The target was a tautomerase from Pseudomonadota.

Target sequence: MFKMMDCRVKPGNDNGRSTTSRERRMPEITVSMAEGRTDEQKAGMMRDITQALVKNLGVDADAVVIQINEAPLRHKMKGGKTFVERAAAAKK

Starting nanobody (VHH) sequence, numbered sequentially rather than by an antibody scheme: EVQLVESGGGLVQPGGSLTLSCAASGFTTDIFMMAWYRQAPGKKRELVAYILQSRSPYYMKSVKGRFTISRDNAKNSVYLQMNSLRAEDTAVYYCAASEDEYLDVYWGQGTLVTVSS

Modelled complex:
Amino acid sequence: MFKMMDCRVKPGNDNGRSTTSRERRMPEITVSMAEGRTDEQKAGMMRDITQALVKNLGVDADAVVIQINEAPLRHKMKGGKTFVERAAAAKK
Amino acid sequence: EVQLVESGGGLVQPGGSLTLSCAASGFTTDIFMMAWYRQAPGKKRELVAYILQSRSPYYMKSVKGRFTISRDNAKNSVYLQMNSLRAEDTAVYYCAASEDEYLDVYWGQGTLVTVSS
């Protein structure tokens, strides 16, 4: 039995160094994106990510947890102006 | 080539209603945001409303409750129902669209809305 505790199985933070098997930690994926895509698009994306991990890392699909964090467009800024404000100023 | 074609502008009395339409063509990907902007003489172009692919809308404060934005994703079209029109709504109204959240926007040519007695 080889030890499989690495970023491929549980990308991101590893809070635990307990005696529980490292194989029991579930991969957790967070997707940061702007609001505005459809629920169907987001679900399809999450299913495809799950299948990519199953196919390439051999994890059980039930071990994959995915969360989307969305931000409103008015909460995204560059150069001291929101993207909505920047768009309003552009002529072409 | 991307094209945005507005229609529906005209002269209307205060308190009246008008519907603007815009059809987009030439996009090779889904349109993330469709929007209406307006520019009154001597003023900067300002956002009136946008609607995202999910049909989630946003309105500037002065039009909220009077204007309704909607979109038809199958036709790549956006609409602005304008009710309770006021003289300050007089402007050239521009259709806009962007393929992503970075809001590199394509513009229509504009349609004039005049609210006057």

All structures and binding outcomes described here were predicted computationally, not measured.

## Design 1: Ser54→Arg

Ser54, in the binder's CDR2, formed a backbone-to-backbone hydrogen bond with target Gly36. With arginine there, the design came out behind the starting sequence in the prediction, and the start remained the reference. No reliable binding geometry emerged, possibly because arginine is too long to sit against this target loop.

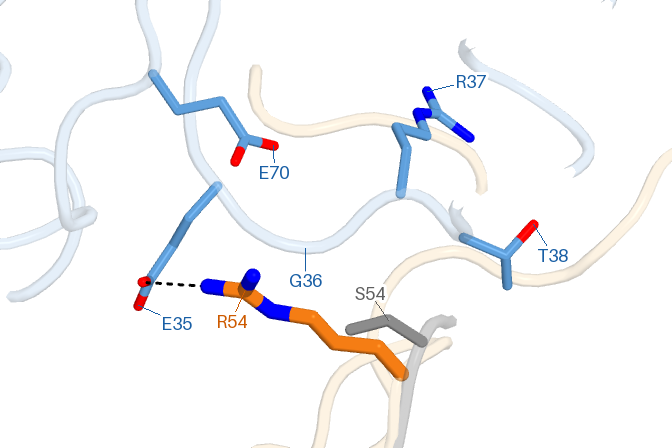
Ser54→Arg near target Gly36, Arg37 and Thr38, with the old side chain gray, the new one orange and target residues blue. Here and below, any dashes link polar atoms that lie close in one sampled model; the discussion ignores those that don't recur across predictions.

## Design 2: Phe32→Asp/Leu52→Tyr

Phe32 in CDR1 and Leu52 in CDR2 both lay against target Glu35, Gly36 and Leu73, and Phe32 also reached Arg37. The variant was expected to be a much weaker binder and could not be placed with confidence. Charge at position 32 or bulk at 52 could each have disrupted this shared patch.

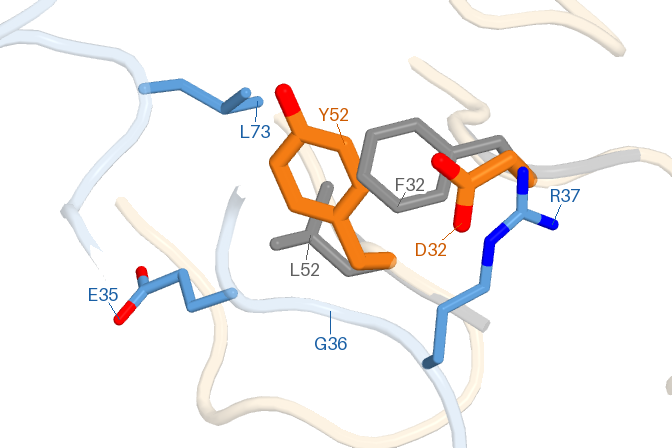
Phe32→Asp/Leu52→Tyr laid onto the reference pose, beside target Glu35, Gly36, Arg37 and Leu73.

## Design 3: Phe32→Tyr/Ser54→Asn

Binder Phe32 covered target Glu35 to Arg37 and Leu73, while binder Ser54 bonded to the Gly36 backbone. This pair of edits came out ahead in the prediction and became the reference. Tyr32 kept the ring contacts and added a hydrogen bond to the backbone of target Glu35. Asn54 kept the backbone bond and rested against target Gly36 and Thr38, although binder Leu103 lost contact with target Val84. Either edit could have supplied the gain.

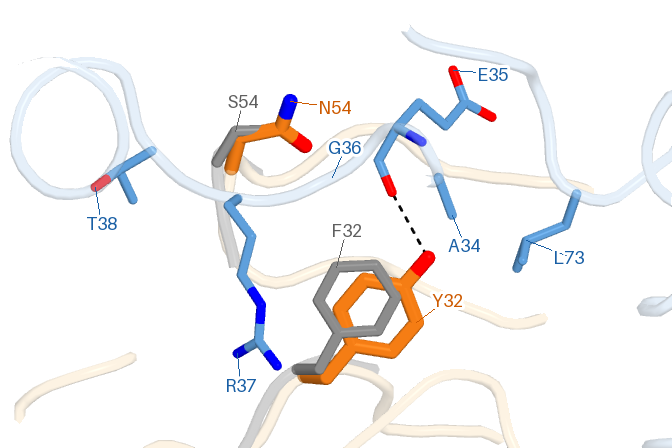
Phe32→Tyr/Ser54→Asn with target Glu35 to Thr38 and Leu73.

## Design 4: Leu52→Ala

Binder Leu52 sat against target Glu35 and Gly36. Shortening it to alanine put the design far behind in the prediction. No dependable pose remained, suggesting that leucine filled space needed to seat the target loop.

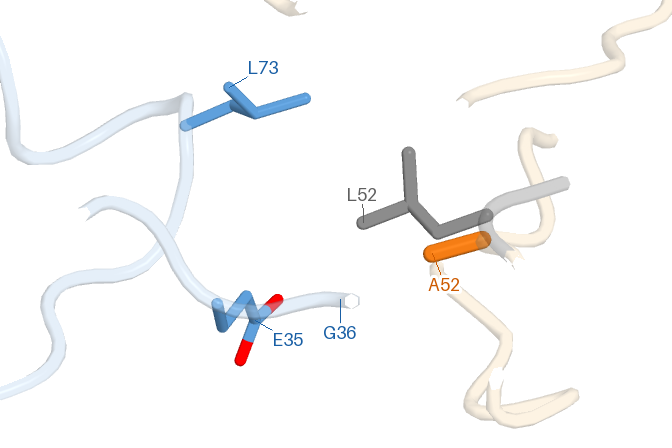
Leu52→Ala with target Glu35, Gly36 and Leu73.

## Design 5: Tyr32→Glu

Binder Tyr32 bonded to the target's Glu35 backbone and covered the adjoining loop and Leu73. Glutamate was expected to make a much weaker binder, and the complex could not be modelled confidently. A flexible, charged chain probably could not replace the ring's broad surface, even with target Arg37 nearby.

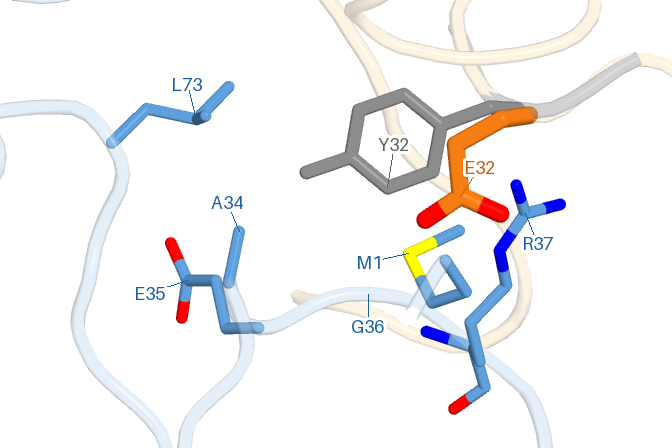
Tyr32→Glu laid onto the reference pose, beside target Glu35, Gly36, Arg37 and Leu73.

## Design 6: Tyr32→Phe

This edit removed the hydroxyl from binder Tyr32, which had bonded to the backbone of target Glu35. The design came out about level in the prediction, and tyrosine was retained. Phe32 lost the bond but still touched target Glu35, Gly36, Arg37 and Leu73. The ring therefore seemed to matter more than its hydroxyl, and Asn54 probably supplied most of the gain in design 3.

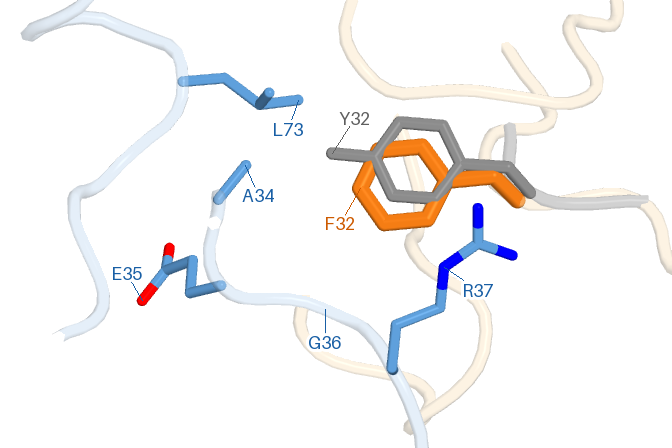
Tyr32→Phe with target Glu35, Gly36, Arg37 and Leu73.

## Design 7: Tyr102→Asp

Tyr102, in CDR3, leaned on Phe83 in a target helix. Predicted binding was essentially unchanged with aspartate, and the reference stood. Asp102 formed a salt bridge with target Lys78, which may have offset the lost aromatic contact.

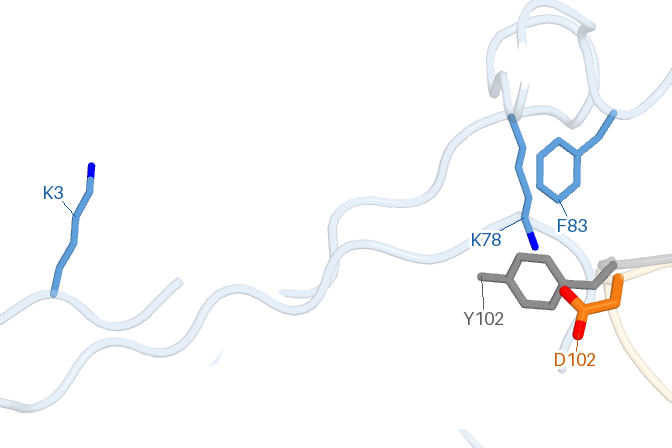
Tyr102→Asp with target Lys3, Lys78 and Phe83.

## Design 8: Leu52→Lys

Lysine replaced binder Leu52, which contacted target Glu35 and Gly36. The design fell far behind in the prediction, with no credible placement on the target. Although Glu35 offered an opposite charge, the position appeared to need leucine's branched, nonpolar shape.

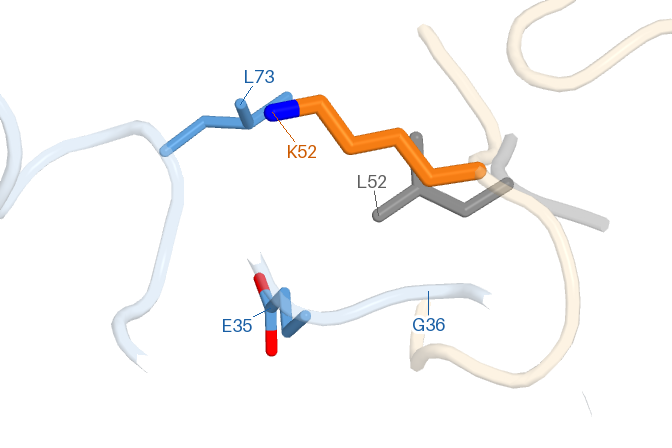
Leu52→Lys laid onto the reference pose, beside target Glu35, Gly36 and Leu73.

## Design 9: Asp30→Ser

Asp30, in CDR1, was hydrogen-bonded to Gln41 in a target helix. The serine variant was expected to be a stronger binder and became the reference. Ser30 kept that bond. In the binder framework, Leu47 gained contact with target Ala87 and Ala88, and Tyr37 shifted from target Ala88 to Ala90. A neutral partner for Gln41 may be easier to strip of water, but the local contacts did not explain the gain.

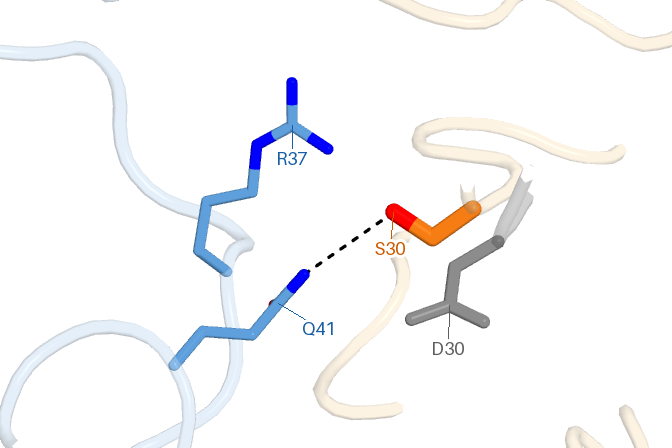
Asp30→Ser with target Arg37 and Gln41.

## Design 10: Tyr102→Asp

This edit recurred with Ser30 in place, where binder Tyr102 touched target Met1 and Phe83. It again came out level in the prediction and was not kept. Asp102 paired with target Lys78 as before, apparently an even trade of packing for a salt bridge.

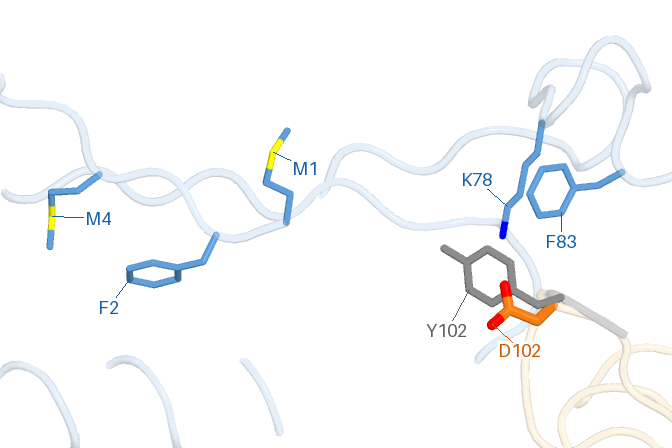
Tyr102→Asp with target Met1, Lys78 and Phe83.

## Design 11: Val105→Phe

Val105, in CDR3, only grazed target Ala90. Phenylalanine moved the design ahead in the prediction, making it the reference. Phe105 made fuller contact with Ala90, probably because the larger ring spanned a gap that valine left open. Binder Gln53 also settled against target Arg37, while binder Leu103 and Trp107 lost contact with target Arg86 and Ala90, respectively.

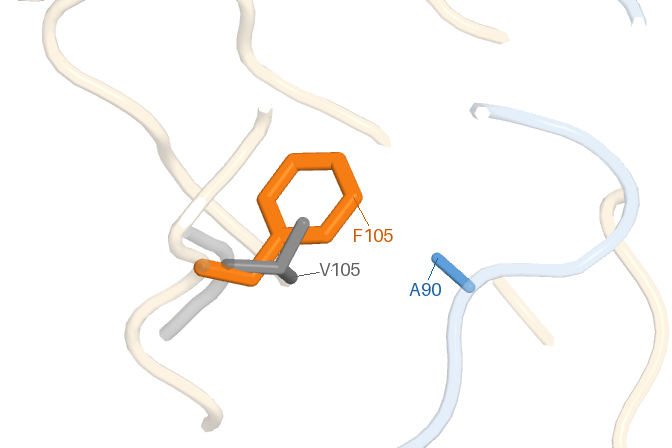
Val105→Phe with target Ala90.

## Design 12: Ser30→Lys/Tyr58→Ile

Binder Ser30 bonded to target Gln41, and Tyr58 in CDR2 rested on target Val84. Together these edits were expected to give a much weaker binder. Lys30 only brushed target Arg37 and Gln41, and Ile58 made no lasting contact. The lost bond, a positive charge near Arg37 or the missing ring could each have contributed.

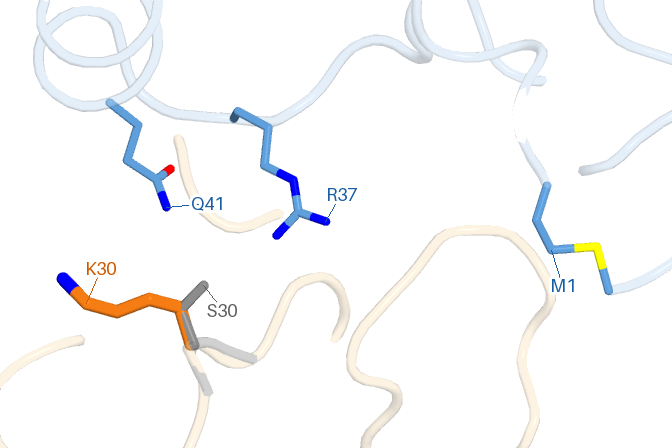
Ser30→Lys with target Met1, Arg37 and Gln41.

## Design 13: Tyr32→Asn/Tyr58→Gly

Binder Tyr32 bonded to the target's Glu35 backbone and lay over Gly36 and Arg37, while binder Tyr58 met target Val84. Replacing both left the design far behind in the prediction. Asn32 touched only Arg37, Gly58 had no stable partner, and binder Glu101 lost its salt bridge to target Lys76. Lost aromatic surface was a likely cause, though the two edits could not be separated.

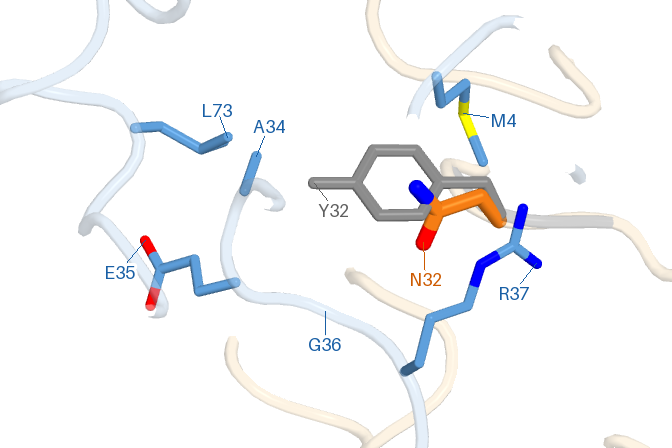
Tyr32→Asn with target Glu35, Gly36, Arg37 and Leu73.

## Design 14: Tyr32→Ser

Here binder Tyr32, which engaged target Glu35, Gly36 and Arg37, was changed alone. A much weaker binder was predicted. Ser32 scarcely reached Arg37, and the bridge from binder Glu101 to target Lys76 again disappeared. A hydroxyl without the ring was apparently insufficient, and the loss may have spread to CDR3.

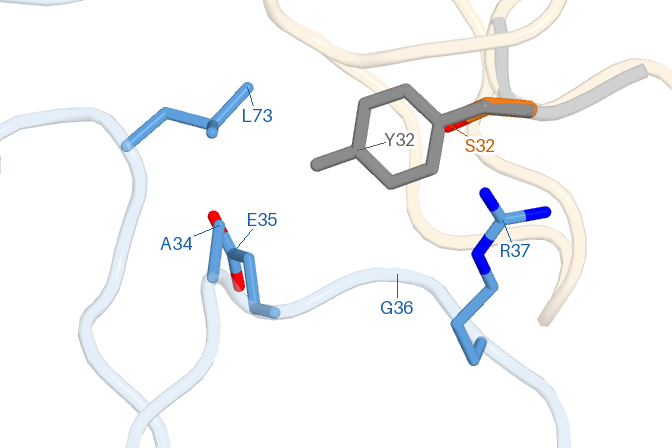
Tyr32→Ser with target Glu35, Gly36, Arg37 and Leu73.

## Design 15: Tyr102→Phe

In this reference, binder Tyr102 lay against target Lys78 and Phe83. Phenylalanine came out roughly even in the prediction and was not adopted. It preserved those contacts, suggesting that the hydroxyl contributed little.

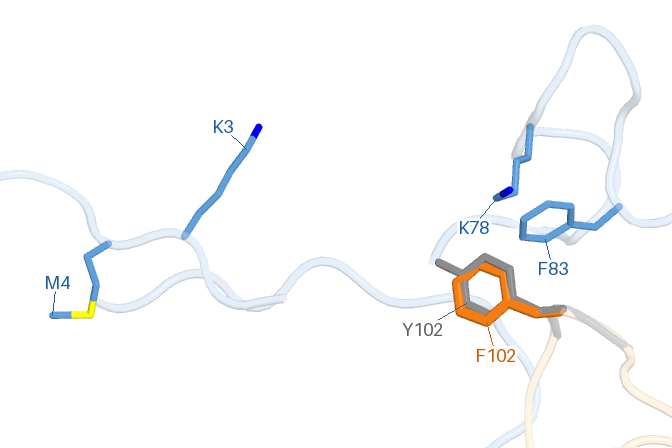
Tyr102→Phe with target Lys78 and Phe83.

## Design 16: Tyr32→Trp/Asp104→Glu

Binder Tyr32 held the target loop from Glu35 to Arg37, whereas Asp104 in CDR3 had no consistent target contact. The design was expected to bind about as well as the reference, which was retained. Trp32 kept the Glu35 backbone bond and touched target Gly36, Arg37 and Leu73, while Glu104 remained unengaged. This was consistent with position 32 accepting different aromatic rings.

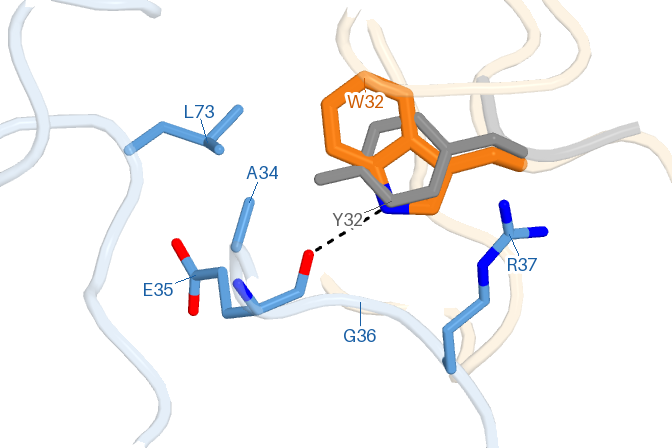
Tyr32→Trp with target Glu35, Gly36, Arg37 and Leu73.

## Design 17: Tyr50→Ile

Tyr50, in CDR2, contacted target Leu73 and Ala87. Isoleucine left the prediction about the same and was not carried forward. Ile50 only skimmed Ala87, and the bridge from binder Glu101 to target Lys76 was lost. New contacts from binder Tyr58 and Leu103 to target Arg74 and Arg86, respectively, may have compensated.

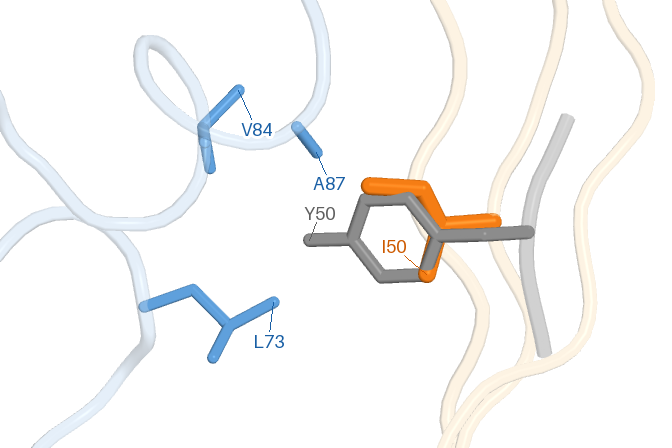
Tyr50→Ile with target Leu73, Val84 and Ala87.

## Final design and target preferences

Design 11 was the best overall, carrying Asp30→Ser/Phe32→Tyr/Ser54→Asn/Val105→Phe. It came out far ahead of the start in the prediction, and its interface was modelled with moderate confidence.

Final sequence: EVQLVESGGGLVQPGGSLTLSCAASGFTTSIYMMAWYRQAPGKKRELVAYILQNRSPYYMKSVKGRFTISRDNAKNSVYLQMNSLRAEDTAVYYCAASEDEYLDFYWGQGTLVTVSS

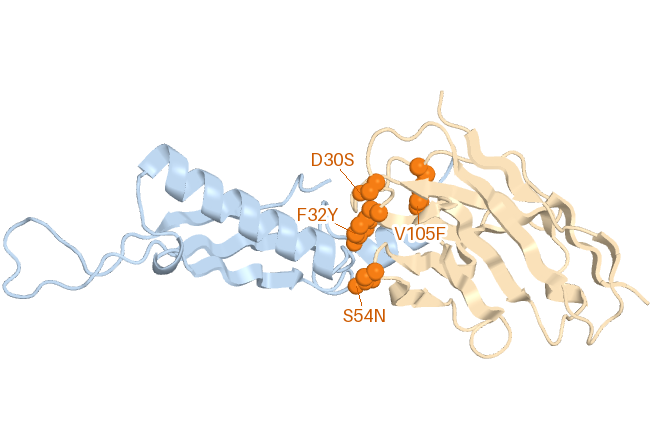
The final complex, with the target pale blue, the binder pale orange and side chains that differ from the start as orange spheres.

The predictions favored a close fit around the target's Glu35 to Arg37 segment. This called for an aromatic ring at binder position 32 and leucine at 52, alongside backbone bonds from binder Gln53 and Asn54 to target Gly36. Asparagine appeared preferable at 54, and small, neutral serine at 30 suited target Gln41.

Along the target's C-terminal stretch, the predictions favored phenylalanine over valine at binder position 105, against target Ala90. Binder position 102 accepted either a ring or an aspartate paired with target Lys78, and position 50 tolerated isoleucine. Keeping binder Tyr58 appeared prudent, although it was never changed alone. The edits to avoid, by these predictions, were small polar or acidic residues at binder position 32, alanine or lysine at 52, and arginine at 54.